The starting design is a 68-residue minibinder that lays its second and third helices against a glyoxalase from Actinomycetes. All structures and binding outcomes here come from computation, and none has been measured.

The target sequence: MTSPIHLHSTVLGAPDPQQLARFYANLLGWELGDDDREWATIASPTGGGKLSFQLEENFERPVWPEEPGRQQMMMHLDLKVDDLARAAAHAAECGAKRASHQPQDDVIVFFDPAGHPFCLFEN

The starting binder: NGGRNMKGLTREQMKEILKEIKEAVKDEPELENVAETLIEEIEEDKGSVKKYEDLVEDVVERYEKIKQ

Predicted structure:
């Protein structure tokens, strides 16, 4: 049995969609598609996924770990890597900022340039 | 430039090298952020720091190219 609904893309809110799209394109080695002030997209060169970035003019940076009354992350990307130390260096070079709080030994939490948390993990 | 051999360095030796480079490359934000990230990873990693040897070597080599 198959669903008539298919996941097309994940959309991240951003104050600067073009900046964020370029960050993730460099991070993932993906290709830019749409490239506009209000909307930008990237796609895997092998067809394995898409991310989209939508302008939010009133964007507030998420606060993580969660604090009551502060903007929550709501969702985050989990990004599988082959070598966690190498991937962490690569993420930093692309402009991600390592979070000061790291609750799991086999996961590294970073913030993208818009402040979205994301996780790197190795099998 | 010849390769640098970072094999056998202790956790503290790696952090010291990276801290010196981080302070020296304030106008290179990408390399500065890489150095800071590695310092924090090395500090918090409970296992062997051997996995960081090539990454520290790369930071050193990149710094030496900038100085020239």
């Amino acid at each position: 049995m198959t669903s008539p609904i298919h996941l097309h893309s994940t959309v991240l809110g951003a104050p600067d969609p073009q900046q964020l799209a370029r960050f993730y394109a460099n991070l993932l080695g993906w290709e830019l598609g749409d490239d506009d002030r209000e909307w930008a997209t990237i796609a895997s060169p092998t067809g394995g996924g898409k991310l989209s970035f939508q302008l939010e003019e009133n964007f507030e940076r998420p606060v993580w770990p969660e604090e009551p009354g502060r903007q929550q992350m709501m969702m985050h990307l989990d990004l599988k890597v082959d070598d966690l130390a190498r991937a962490a260096a690569h993420a930093a070079e692309c402009g991600a900022k390592r979070a000061s709080h790291q609750p799991q030994d086999d996961v590294i939490v970073f913030f993208d340039p818009a402040g979205h948390p994301f996780c790197l993990f190795e099998n | 430039n010849g390769g640098r051999n970072m094999k056998g360095l202790t956790r503290e030796q790696m952090k010291e090298i990276l801290k010196e480079i981080k302070e020296a490359v304030k106008d290179e934000p990408e390399l500065e952020n890489v150095a800071e990230t590695l310092i924090e990873e090395i500090e918090e990693d409970k296992g062997s720091v051997k996995k960081y040897e090539d990454l520290v070597e790369d930071v050193v080599e990149r710094y030496e190219k900038i100085k020239q």

Residues numbered up to 68 below are the binder's, and higher numbers are the target's. On the binder's second helix, Asn33 hydrogen-bonds to the backbone of Ala92 and Ala96, Val34 rests against Ala92 and Glu93, and Thr37 meets Ala88, Ala92 and Phe110. Glu40, Glu41 and Glu44 form salt bridges with Arg98, while Glu30 lies near the like-charged Glu93. On the third helix, Lys51, Tyr52 and Leu55 gather around Ala85, and Arg62 pairs with Glu93.

What happens when the first step changes leucine 55 to isoleucine and glutamate 61 to lysine? Predicted binding is stronger, and this becomes the parent sequence, the best so far, on which further replacements are made. Ile55 touches Ala85 and Arg86 as leucine did, and position 61 has no lasting target contact either way, so the contacts leave the gain unexplained.

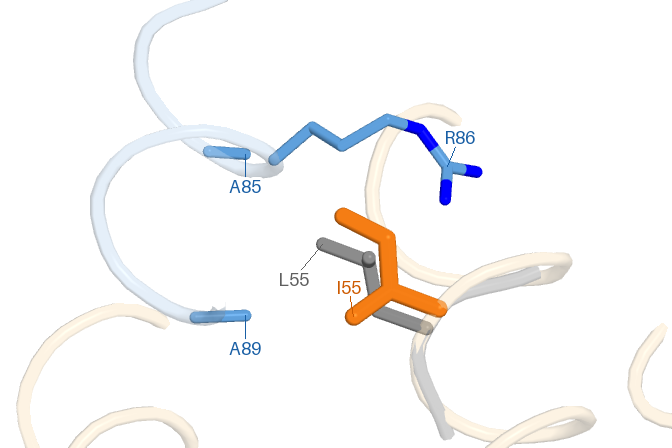
Leucine 55 to isoleucine near Ala85, Arg86 and Ala89, with the old side chain gray, the new one orange and target residues blue. In every panel, a dashed line is a polar contact in that particular model; the text goes by what most predictions agree on, which may be fewer bonds.

How about glutamate 30 to arginine with valine 34 to alanine? Predicted binding is much weaker. Arg30 gains a hydrogen bond to the Cys94 backbone, but Ala34 only grazes Ala92 and Glu93, where valine sat snugly. The lost packing may outweigh the new bond.

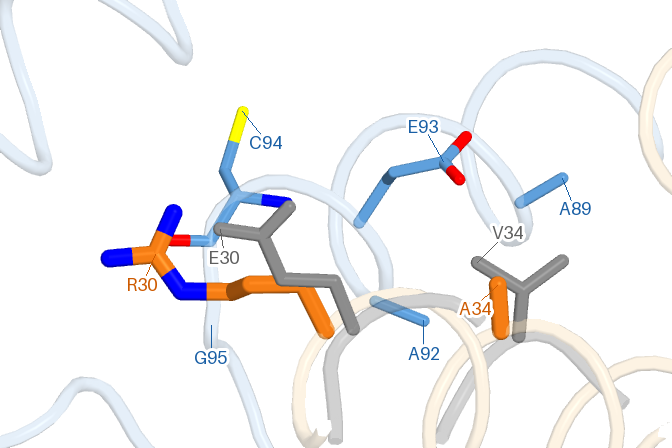
Glutamate 30 to arginine and valine 34 to alanine, with Ala92, Glu93 and Cys94.

What follows from asparagine 33 to isoleucine and glutamate 44 to tyrosine? Much weaker predicted binding, with no reliable placement of the binder. Isoleucine cannot make asparagine's side-chain hydrogen bonds, and tyrosine has no charge to offer Arg98. Either could be responsible.

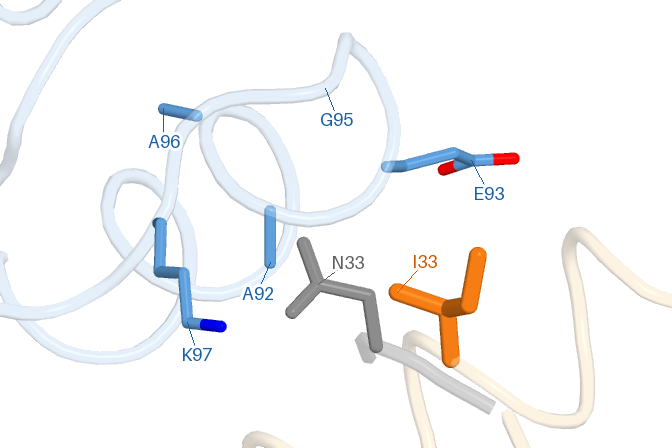
Asparagine 33 to isoleucine beside Ala92, Ala96 and Lys97.

And arginine 62 to valine, alone? Predicted binding becomes far weaker, and the binder's position is uncertain. A short, uncharged valine cannot form the salt bridge to Glu93, which suggests that this pairing matters.

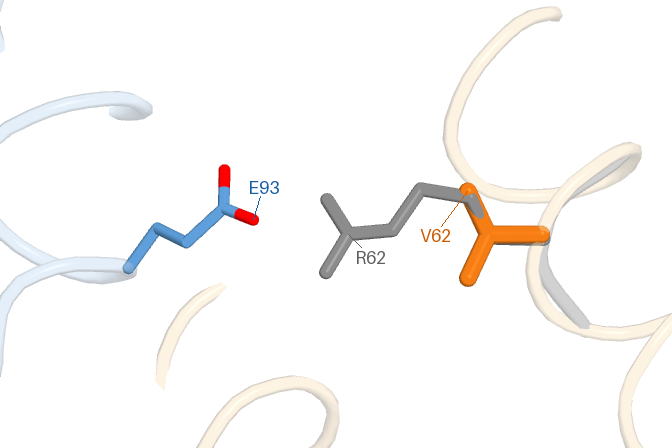
Arginine 62 to valine near Glu93, laid onto the earlier design's pose.

What does leucine 38 to phenylalanine do alongside glutamate 41 to aspartate? The pair makes predicted binding much weaker. Where leucine only brushed Ala89, the ring presses against Ala85, Ala88 and Ala89, but Lys51 and Tyr52 lose Ala85 and Thr37 loses Ala88. The shorter Asp41 keeps the Arg98 salt bridge yet loses Ile108. Perhaps the ring crowds out its neighbors.

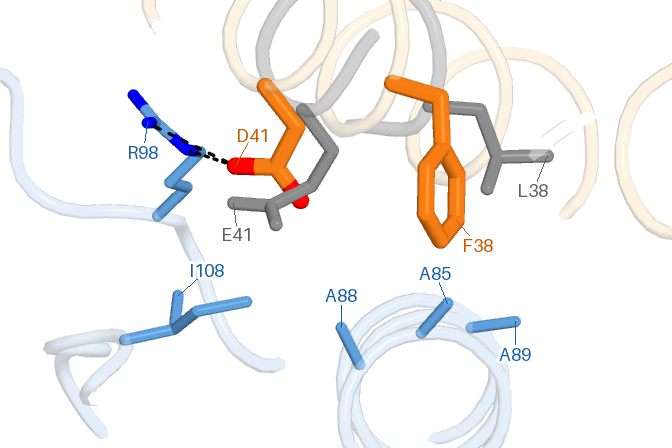
Leucine 38 to phenylalanine and glutamate 41 to aspartate, with Ala85, Ala88, Ala89, Arg98 and Ile108.

Suppose the step is glutamate 30 to arginine with leucine 38 to serine? Predicted binding is weaker. Arg30 lies against Glu93, Ser38 has no persistent target contact, and Ile55 trades Arg86 for Ala89. A small polar residue at 38 may give the helices less support.

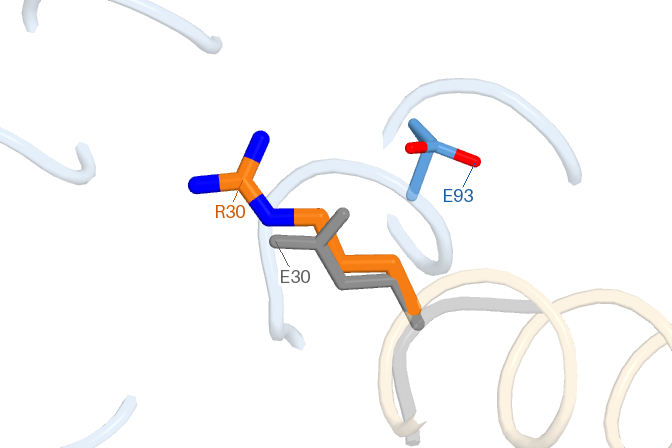
Glutamate 30 to arginine beside Glu93.

What does glutamate 30 to arginine do by itself? Predicted binding is stronger, giving a new parent sequence. An acid near Glu93 gives way to a long, positive side chain that hydrogen-bonds to the backbone of Glu93 and Cys94 and touches Gly95. The earlier losses with Arg30 therefore point to its companions, Ala34 and Ser38.

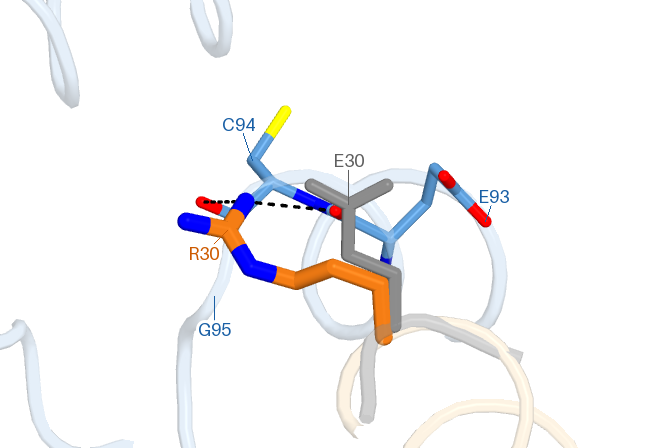
Glutamate 30 to arginine with Glu93, Cys94 and Gly95.

Where do asparagine 33 to methionine and glutamate 40 to asparagine lead? To much weaker predicted binding and no dependable pose. Methionine lacks the amide that bonded to the target backbone, and Asn40 lacks the charge that paired with Arg98. This step cannot separate the two.

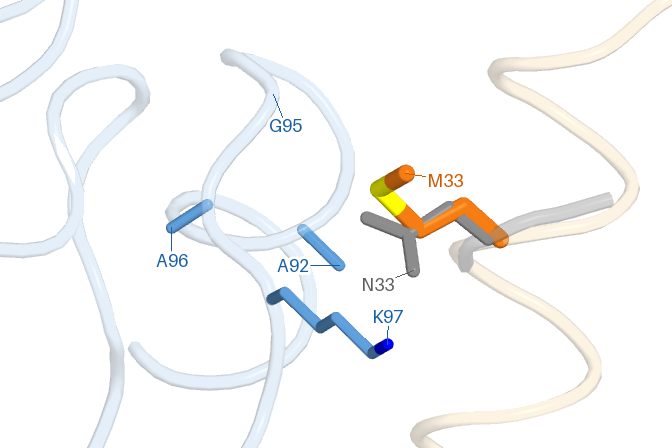
Asparagine 33 to methionine near Ala92, Ala96 and Lys97.

What about asparagine 33 to glutamine with glutamate 40 to arginine? Predicted binding is far weaker. Gln33 keeps the hydrogen bond to Ala96 but loses the one to Ala92, along with the packing against Ala92 and Lys97, so the longer amide seems to fit poorly. Arg40 still touches Arg98, without a salt bridge.

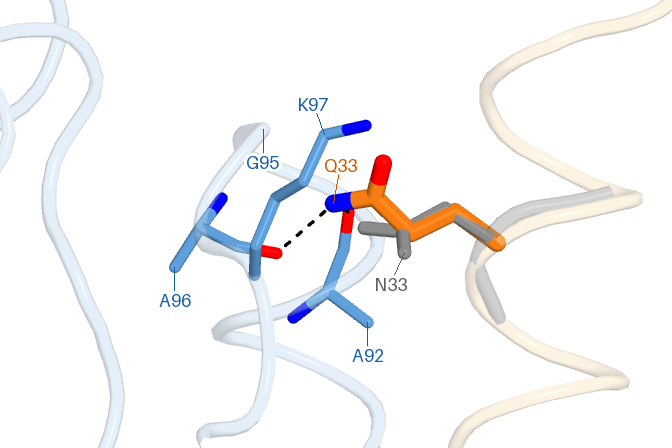
Asparagine 33 to glutamine near Ala92, Ala96 and Lys97.

How do glutamate 40 to aspartate and glutamate 41 to arginine fare? Predicted binding is much weaker. Asp40 preserves its salt bridge with Arg98. Arg41 stays against Ile108 but leaves Arg98 and bonds to the Asp105 backbone, so the lost charge pair at 41 is the likelier cause.

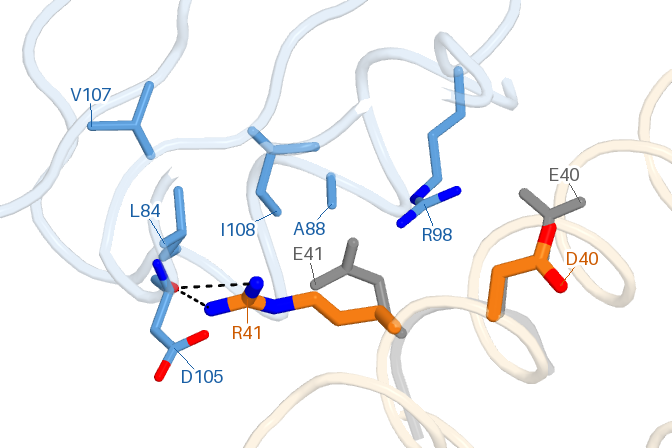
Glutamate 40 to aspartate and glutamate 41 to arginine, with Arg98, Asp105 and Ile108.

What is the effect of asparagine 33 to aspartate alone? Far weaker predicted binding, and the binder finds no convincing placement. Aspartate has almost the same shape but cannot donate hydrogen bonds from its side chain. Asparagine probably serves as a donor to backbone carbonyls, which a negative charge would repel.

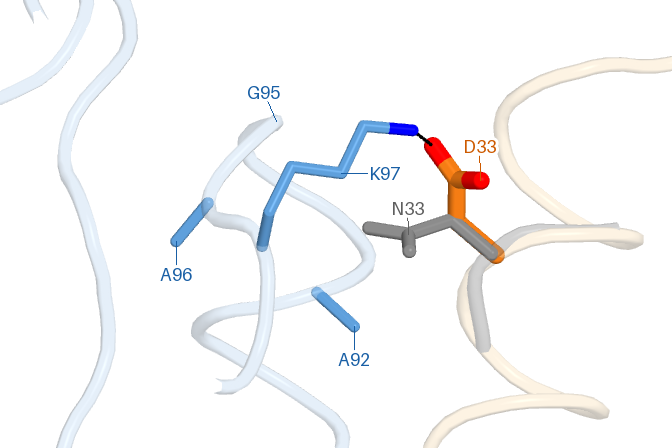
Asparagine 33 to aspartate near Ala92, Ala96 and Lys97.

What if leucine 38 to phenylalanine comes with glutamate 41 to asparagine? Predicted binding is much weaker. The ring again covers Ala85, Ala88 and Ala89, and Thr37 again loses Ala88. Asn41 makes a hydrogen bond to Arg98 in place of the salt bridge and loses Ile108. Lys46 gains bonds to the backbone of Gln104 and Val107, but Arg30 lets go of Cys94 and Gly95, suggesting that the binder has shifted.

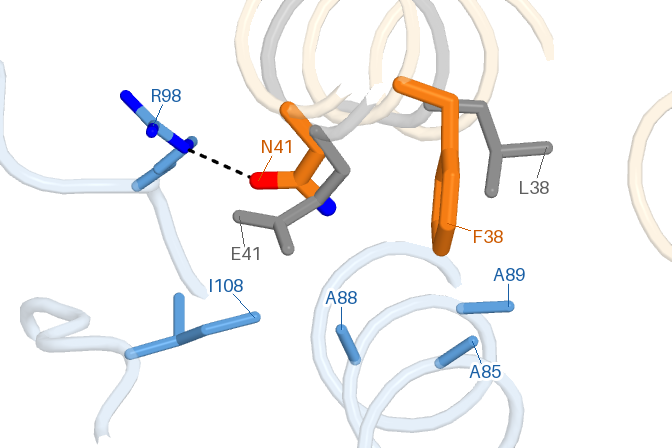
Leucine 38 to phenylalanine and glutamate 41 to asparagine, with Ala85, Ala88, Ala89, Arg98 and Ile108.

What comes of threonine 37 to arginine and glutamate 41 to tyrosine? Predicted binding is far weaker, with no trustworthy pose. Arginine may be too large and charged for threonine's nonpolar niche among Ala88, Ala92 and Phe110, and tyrosine removes a charged partner of Arg98.

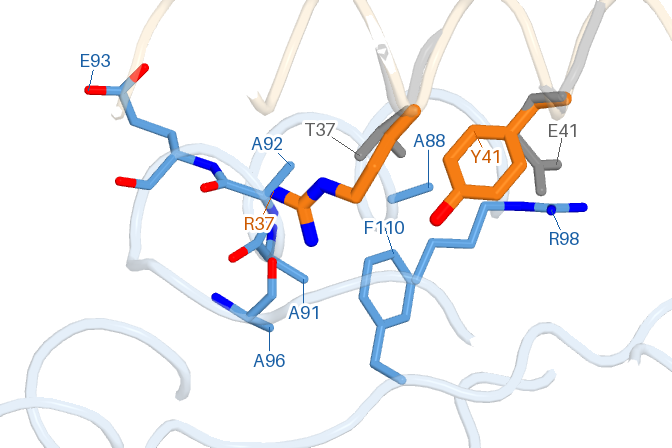
Threonine 37 to arginine and glutamate 41 to tyrosine near Ala88, Ala92, Arg98 and Phe110, laid onto the earlier design's pose.

And glutamate 40 to arginine together with arginine 62 to lysine? Predicted binding is stronger, and both replacements enter the parent sequence. Lys62 maintains the salt bridge with Glu93, while Arg40 touches Arg98 but gives up the charge pairing. These contacts do not account for the gain. Since Arg40 is tolerated here, Gln33 probably caused the earlier loss that involved both.

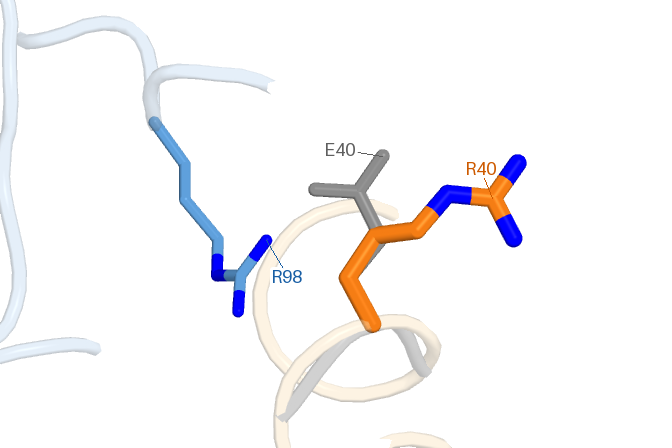
Glutamate 40 to arginine beside Arg98.

How does the design respond to arginine 30 to asparagine and asparagine 33 to threonine? Its predicted binding is much weaker and its placement unresolved. Both old side chains bonded to the target backbone between Ala92 and Ala96, and the shorter ones may fail to reach it.

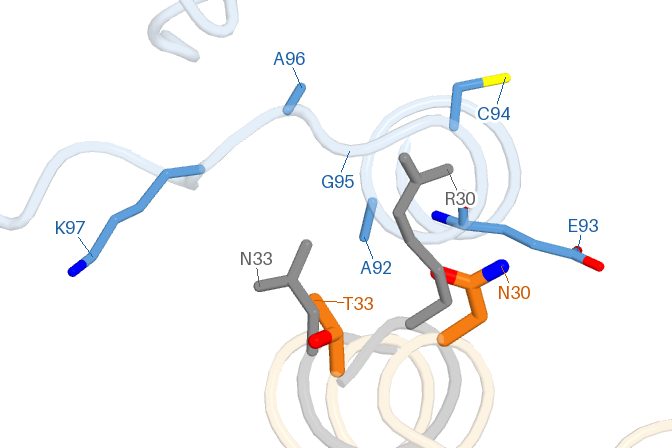
Arginine 30 to asparagine and asparagine 33 to threonine, along Ala92 to Lys97.

What happens with arginine 40 to glutamate, a reversal? Predicted binding is about the same, so the parent sequence keeps Arg40. The salt bridge with Arg98 returns without clear benefit. Charge at 40 appears to matter little, which points to Lys62 as the source of the preceding gain.

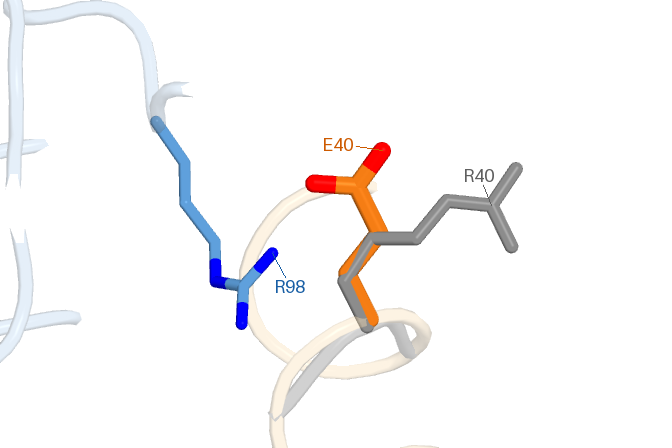
Arginine 40 to glutamate beside Arg98.

What of aspartate 54 to tyrosine? Predicted binding is weaker. Aspartate only skimmed Arg86, and tyrosine makes no stable target contact. Asp58 loses its salt bridge to Arg86, and Arg30 loses its bond to Cys94 and its contact with Gly95, so the effect may be indirect.

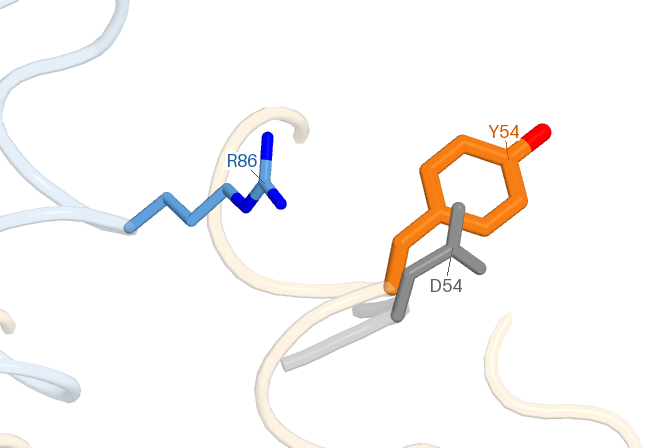
Aspartate 54 to tyrosine near Arg86.

How do valine 34 to asparagine and leucine 38 to tyrosine turn out? Predicted binding is far weaker, with no settled pose. A polar amide replaces the valine against Ala92 and Glu93, and a bulky ring replaces the leucine near Ala89. Either could disturb the close fit to this alanine-rich helix.

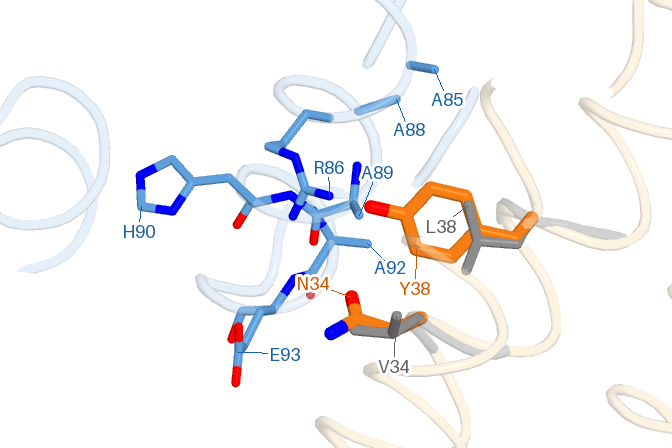
Valine 34 to asparagine and leucine 38 to tyrosine near Ala89, Ala92 and Glu93, laid onto the earlier design's pose.

What results from asparagine 33 to histidine with glutamate 41 to valine? Much weaker predicted binding, and the binder cannot be placed with confidence. Histidine can donate hydrogen bonds, but its ring may not match asparagine's geometry, and valine cannot form the salt bridge to Arg98.

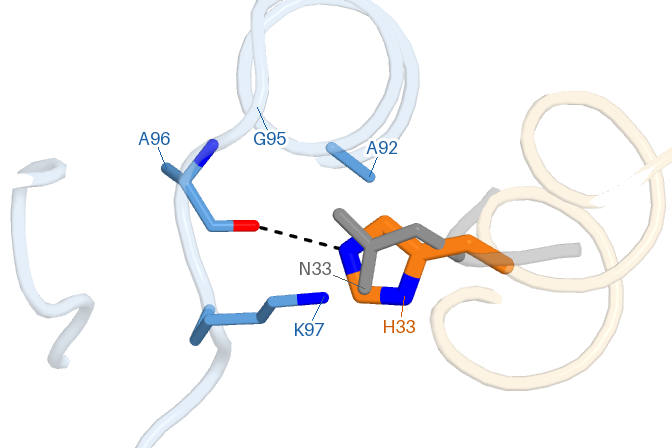
Asparagine 33 to histidine near Ala92, Ala96 and Lys97.

The best design overall comes from step 14 and carries Arg30, Arg40, Ile55, Lys61 and Lys62. Its predicted binding is much stronger than the starting design's, and its interface is modelled with confidence.

Its sequence: NGGRNMKGLTREQMKEILKEIKEAVKDEPRLENVAETLIREIEEDKGSVKKYEDIVEDVVKKYEKIKQ

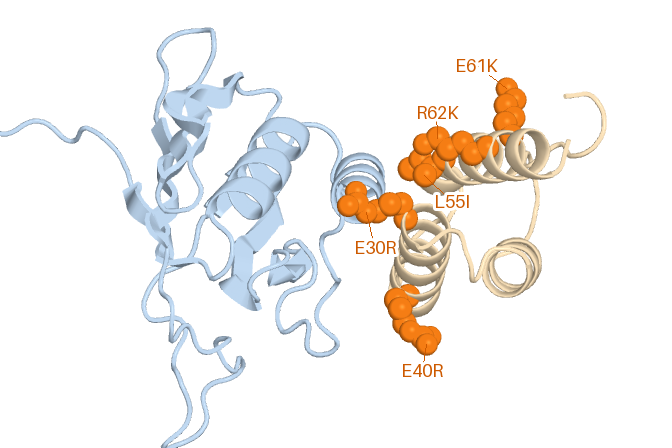
The final complex, with the target pale blue, the binder pale orange and side chains that differ from the start as orange spheres.

What, then, does this target want? The predictions favor side chains that hydrogen-bond to the exposed backbone where its helix ends: arginine at binder position 30 and, above all, asparagine at 33, for which even aspartate is a poor substitute. Against the alanine-rich surface they favor modest side chains, namely Val34, Thr37, Leu38 and Ile55, with Lys51 and Tyr52 beside Ala85. Around that patch they favor complementary charges: a positive residue at 62, preferably lysine, for Glu93, Asp58 for Arg86, and Glu41 and Glu44 for Arg98, though these acids were never tested singly. Position 40 accepts either charge. The predictions argue against replacing Asn33, removing the charge at 62, shrinking 34 or 38, and putting tyrosine at 54. Less directly, since the evidence comes from paired replacements, they also argue against bulky residues at 37 or 38 and against giving up Glu41.